# Shaping an antibody against a WKF domain

The target is a WKF domain-containing protein from Delphacidae, the planthopper family. The site lies on its C-terminal helices and adjoining loops, where acidic residues sit among hydrophobic and basic ones.

Target sequence: MKKSKGRKKKSKNNPTNTREDNDDHIKYLEAWKTDKSNWKFEKVKQMRLLTGMFDPKKLPENVFPLFVEYMKNSTGNARKTAVEKATQIIDEMEKWTSLTEEEQEKVTKPDDEKYERARTIIQTLE

Starting antibody Fv: VH: EVQLLESGGGLVQPGGSLRLSCAASGFTFLLYGMSWVRQAPGKGLEWVSAIRITSGSTYYADSVKGRFTISRDNSKNTLYLQMNSLRAEDTAVYYCARMEPFTPHAFDLWGRGTLVTVSS VL: QSVLTQPPSVSAAPGQKVTISCSGSSSNIGSYRVSWYQQLPGTAPKLLIYDNNKRPSGIPDRFSGSKSGTSATLGITGLQTGDEADYYCGTKDPSTDEIVFGGGTKLTVL

Numbering runs sequentially along each chain. Binder residues are marked VH or VL, and each step mutates the running best. All structures and binding effects here are computed predictions rather than measurements.

## Around the target's glutamates

What comes of VH Ser55Val + VL Asn52Tyr? Predicted binding is essentially unchanged, so the starting design stays. Neither residue at VH 55, in CDR-H2, makes a lasting contact. In CDR-L2, the asparagine's hydrogen bond to target Glu101 gives way to a glancing touch from tyrosine, suggesting that this bond is dispensable.

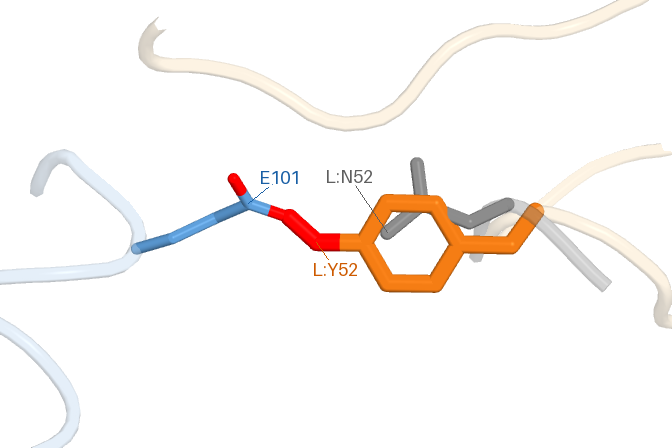
VL Asn52Tyr beside target Glu101, with the old side chain gray, the new one orange and the target blue. Dashes in these pictures mark polar contacts in a single prediction; the text goes by what most predictions agree on, which may be fewer bonds.

How does VH Ile53Val + VL Arg33Lys fare? It scores about level and is not kept. In CDR-H2, the smaller valine still rests against target Ile90 and Glu94 and hydrogen-bonds to Glu94 through its backbone. In CDR-L1, lysine stays against target Glu101 but lacks arginine's salt bridge to it and hydrogen bond to target Gln104, apparently at little cost.

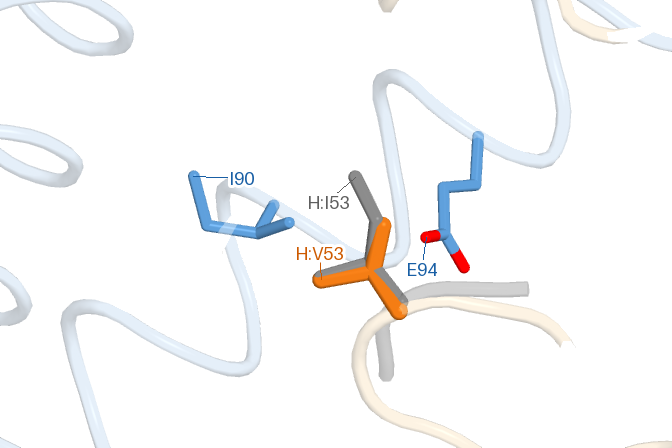
VH Ile53Val with target Ile90 and Glu94.

What about VH Tyr32Leu + VL Arg33Leu? Predicted binding is sharply reduced, and the pair is dropped. VH 32, in CDR-H1, only grazes target Arg119 either way. VL Leu33 loses the same polar contacts that lysine did, while CDR-H2 loses hydrogen bonds to target Asp91, Glu94 and Thr97. Removing a positive charge beside target Glu101 may matter, or the tyrosine may support its own loop.

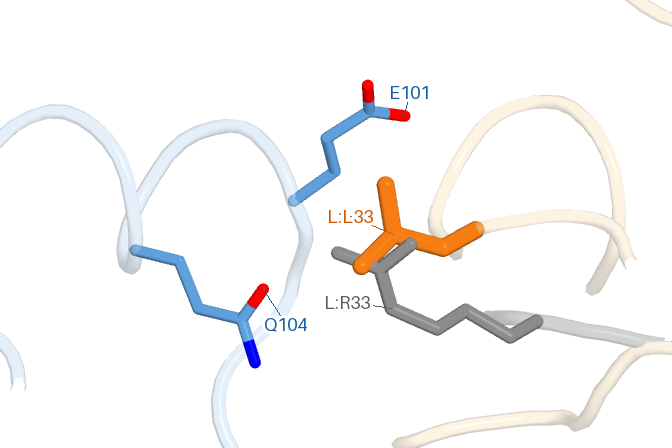
VL Arg33Leu with target Glu101 and Gln104.

## The VH loops on the helices

Does VH Arg52His + VH Phe102Val change anything? Predicted binding hardly moves, and the start remains the running best. Histidine merely brushes target Glu94, giving up arginine's salt bridge there and hydrogen bond to target Thr97. In CDR-H3, valine keeps phenylalanine's contacts with target Met93 and Tyr115 but no longer reaches Lys109. This patch seems not to require a ring.

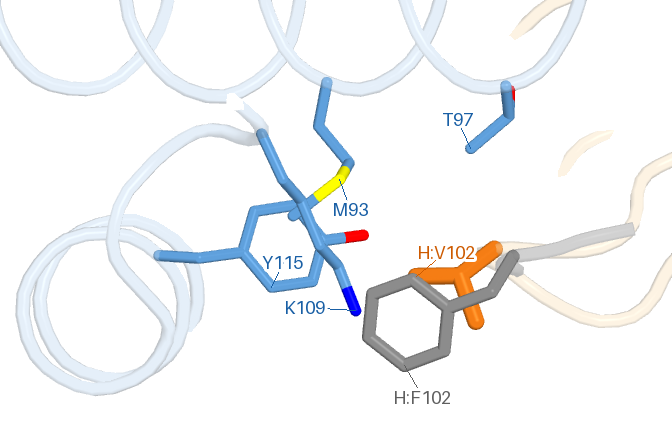
VH Phe102Val among target Met93, Thr97, Lys109 and Tyr115.

Where does VH Phe102Tyr + VH His105Phe land? It roughly ties the running best and is set aside. Tyrosine meets target Met93, Lys109 and Tyr115 just as phenylalanine does, with no new bond from its hydroxyl. Further along CDR-H3, VH 105 goes from no stable contact to skimming target Thr97.

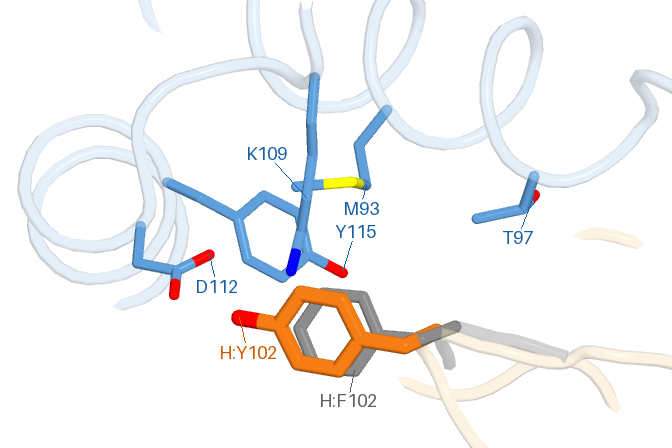
VH Phe102Tyr near target Met93, Lys109, Asp112 and Tyr115.

What happens with VH Leu30Lys + VH Thr54Val? Predicted binding is improved, making this the running best. In CDR-H1, leucine touched only target Ile122. Lysine also lies against target Gln123, hydrogen-bonds to the backbones of Ile122 and Glu126, and forms a salt bridge with Glu126. A positive charge generally suits the exposed carbonyls at a helix's end.

In CDR-H2, valine gives up threonine's side-chain hydrogen bonds to target Asp91 and Glu94, but keeps the backbone bond to Glu94 and the packing against Thr87, Ile90 and Asp91. Either mutation, or both, could supply the gain.

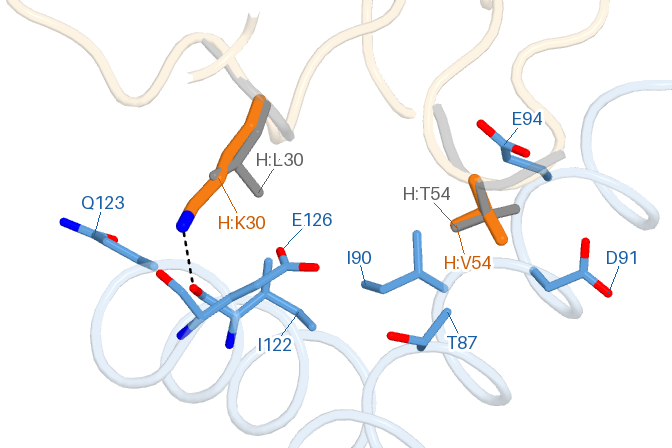
VH Thr54Val and VH Leu30Lys with target Thr87, Ile90, Asp91, Glu94, Ile122, Gln123 and Glu126.

## CDR-L1 and the CDR3 loops

On this new background, what does VL Arg33Lys + VL Ile99Val do? It leaves predicted binding about the same and is not adopted. Lysine again lacks the salt bridge to target Glu101, though here it retains the hydrogen bond to Gln104. VL 99, in CDR-L3, has no persistent target contact before or after.

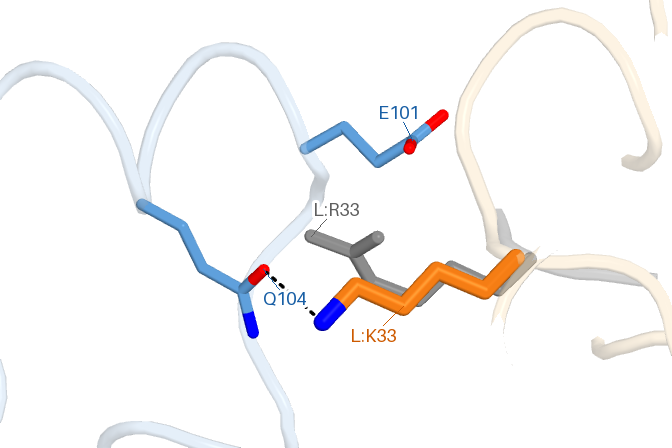
VL Arg33Lys beside target Glu101 and Gln104.

And VH Phe102Leu + VL Arg33Lys? This pair scores above the running best, and both mutations carry forward. Leucine stays against target Met93 and Tyr115 while letting go of Lys109. VL Lys33 touches target Glu101 without arginine's polar bonds, and VH Pro101 now meets target Arg119. Since the lysine appeared in two neutral pairs, a better-seated CDR-H3 is plausible, but no step tests the leucine alone.

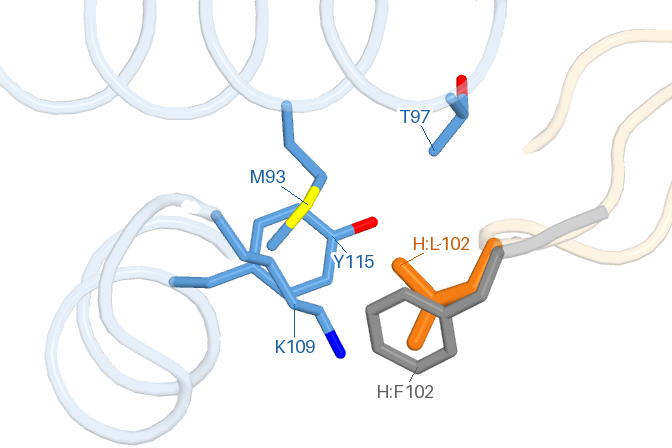
VH Phe102Leu among target Met93, Thr97, Lys109 and Tyr115.

How does VH His105Phe + VL Pro94Lys compare? Predicted binding is much the same, so neither is kept. Both positions previously lacked a steady contact. Now the phenylalanine grazes target Thr97 and the CDR-L3 lysine grazes target Thr100. VL Lys92 loses its hydrogen bond to the backbone of target Ser98, with no evident net penalty.

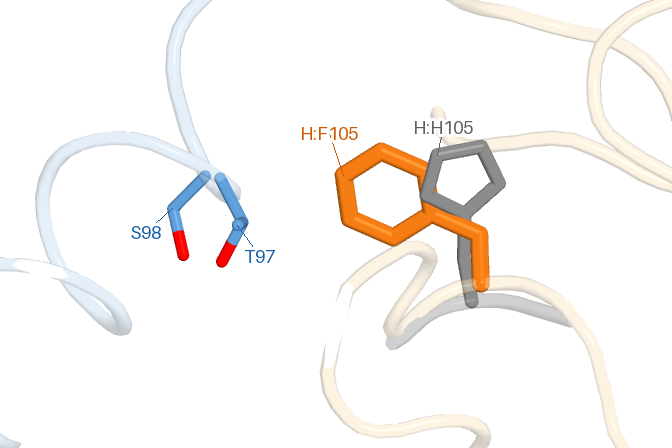
VH His105Phe near target Thr97 and Ser98.

What of VH His105Phe + VL Ile99Val? It scores alongside the running best, which stays. Neither position holds a contact with the target, before or after. Elsewhere, VL Tyr32 shifts from target Thr100 toward Thr97 and Leu99, and VL Lys33 gains a hydrogen bond while VL Lys92 loses one, perhaps an even trade.

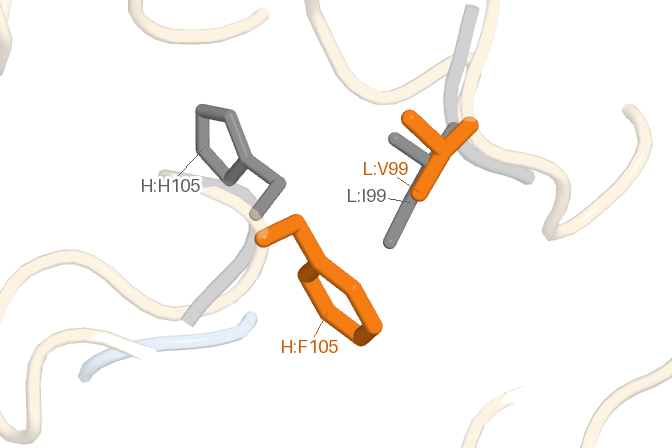
VH His105Phe and VL Ile99Val, with no target residue near enough to draw.

## CDR-H2, CDR-H1 and their neighbours

What follows from VH Arg52Asn + VH Ile53Pro? Predicted binding is reduced, and the pair is discarded. Both new residues touch target Glu94, but asparagine loses the salt bridge to it and the hydrogen bond to target Thr97. Proline, having no backbone NH, loses isoleucine's bond to target Glu94. Histidine was tolerated at VH 52 earlier, so proline is the likelier cause, though unproven.

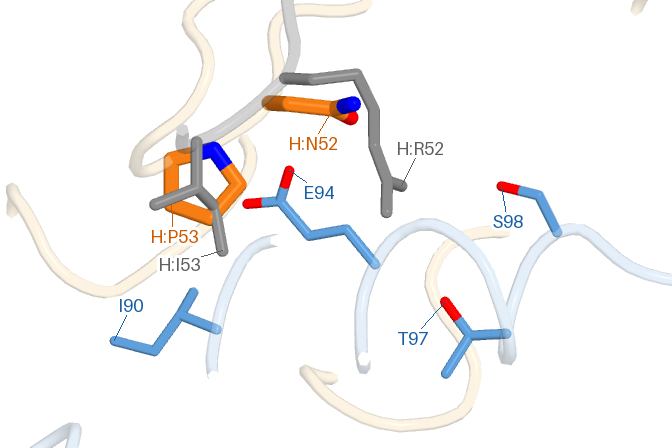
VH Arg52Asn and VH Ile53Pro with target Ile90, Glu94, Thr97 and Ser98.

How does VH Lys30Leu + VL Tyr32His turn out? It scores below the running best and is left behind. Leucine keeps contact with target Ile122 but cannot make lysine's hydrogen bonds to the Ile122 and Glu126 backbones. Histidine lies against target Thr100 as tyrosine did. The contacts therefore point toward VH 30, without ruling out the VL mutation.

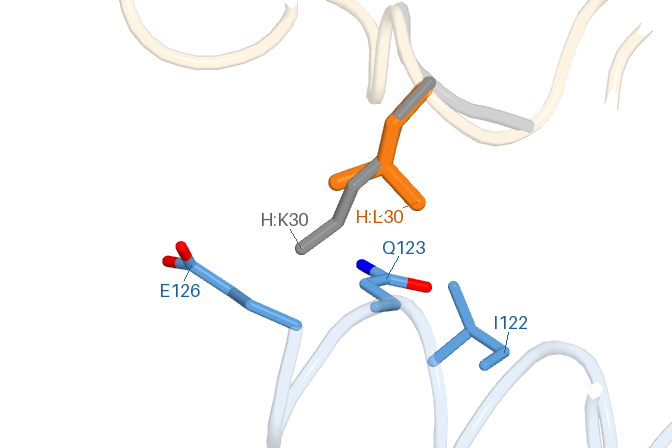
VH Lys30Leu beside target Ile122, Gln123 and Glu126.

What does VH Lys30Tyr + VH Pro104Gln bring? Predicted binding is greatly reduced, so the running best stands. Tyrosine bonds to the target backbone at Ile122 and Gln123, but the positive charge and the link to target Glu126 are gone. Glutamine keeps proline's contact with target Thr97 and adds Glu94. Contacts alone do not explain so large a drop; replacing proline may also loosen CDR-H3.

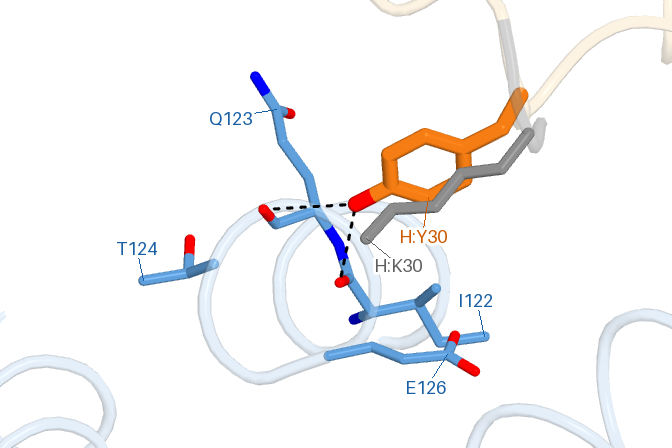
VH Lys30Tyr with target Ile122, Gln123, Thr124 and Glu126.

## Charged and polar side chains across the site

Where does VH Arg52Lys + VL Lys33Arg leave things? Predicted binding is effectively unchanged, and the pair is not retained. VH Lys52 still touches target Glu94 but loses the salt bridge and the bond to target Thr97. VL Arg33 regains its salt bridge to target Glu101 and hydrogen bond to Gln104. These effects may cancel, or both may be small.

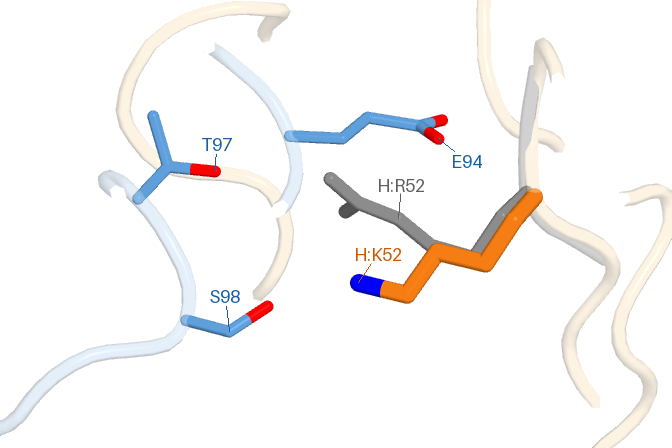
VH Arg52Lys near target Glu94, Thr97 and Ser98.

What is the effect of VH Val54Asn + VH Leu102Asp? The design scores below the running best and is dropped. Asparagine bonds to the backbone of target Thr87, but loses valine's contact with target Asp91 and backbone bond to Glu94. Aspartate trades contact with target Tyr115 for a salt bridge to Lys109, and VH Arg52 loses its own salt bridge. Stripping water from these polar groups may cost more than their new bonds repay.

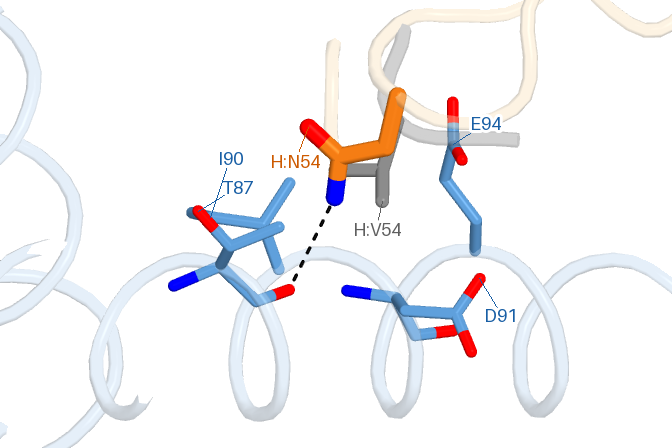
VH Val54Asn with target Thr87, Ile90, Asp91 and Glu94.

How about VH Ile53Glu + VL Lys33Trp? Predicted binding is reduced, and neither mutation is kept. Glutamate replaces isoleucine's packing and backbone bond with a negative charge beside target Glu94, a likely repulsion. Tryptophan spreads beyond target Glu101 to Thr100 and Gln104, but removes a positive charge. Either change could contribute.

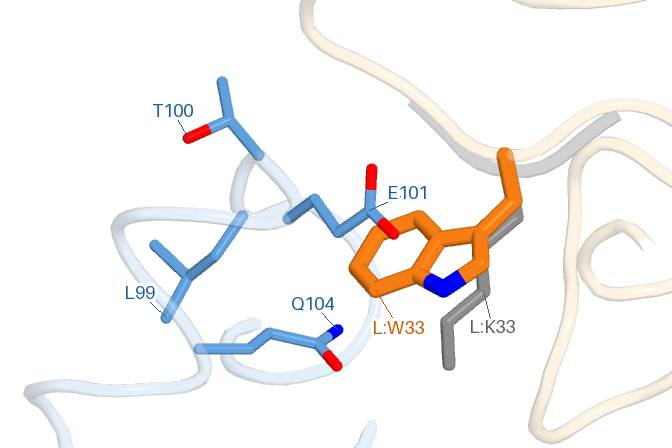
VL Lys33Trp among target Leu99, Thr100, Glu101 and Gln104.

## The whole interface

The overall best carries VH Leu30Lys + VH Thr54Val + VH Phe102Leu + VL Arg33Lys. It scores above the start, and its interface is predicted with confidence.

Final sequences: VH: EVQLLESGGGLVQPGGSLRLSCAASGFTFKLYGMSWVRQAPGKGLEWVSAIRIVSGSTYYADSVKGRFTISRDNSKNTLYLQMNSLRAEDTAVYYCARMEPLTPHAFDLWGRGTLVTVSS VL: QSVLTQPPSVSAAPGQKVTISCSGSSSNIGSYKVSWYQQLPGTAPKLLIYDNNKRPSGIPDRFSGSKSGTSATLGITGLQTGDEADYYCGTKDPSTDEIVFGGGTKLTVL

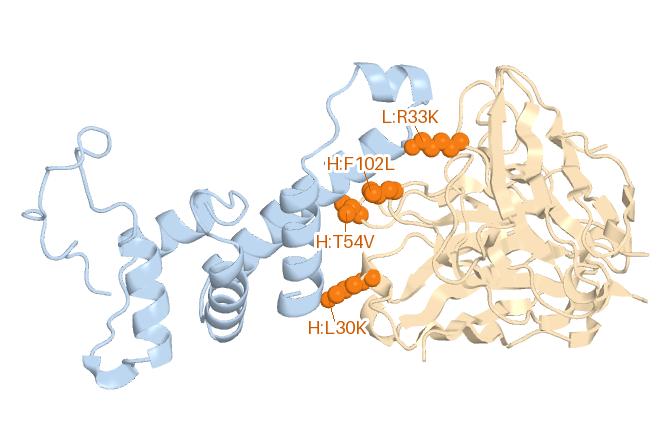
The final complex, with the target pale blue, the binder pale orange and the mutated side chains as orange spheres.

Because mutations came in pairs, preferences at single positions remain inferences. The predictions favor lysine at VH 30, reaching the target backbone at Ile122 and Glu126, with VH Thr28 and VH Leu31 packed alongside. Around target Glu94, they favor compact hydrophobic residues at VH 53 and VH 54 that preserve the backbone hydrogen bonds, while VH 52 tolerates arginine, lysine or histidine. In CDR-H3, they favor VH Leu102 against target Met93 and Tyr115, and VH Pro104 against target Thr97. Near target Glu101, they favor lysine or arginine at VL 33.

The predictions argue against proline or glutamate at VH 53, uncharged residues at VH 30 or VL 33, and VH Asn54 paired with VH Asp102. Mutations tried at the fringe, at VH 55, VH 105, VL 94 and VL 99, show little predicted benefit.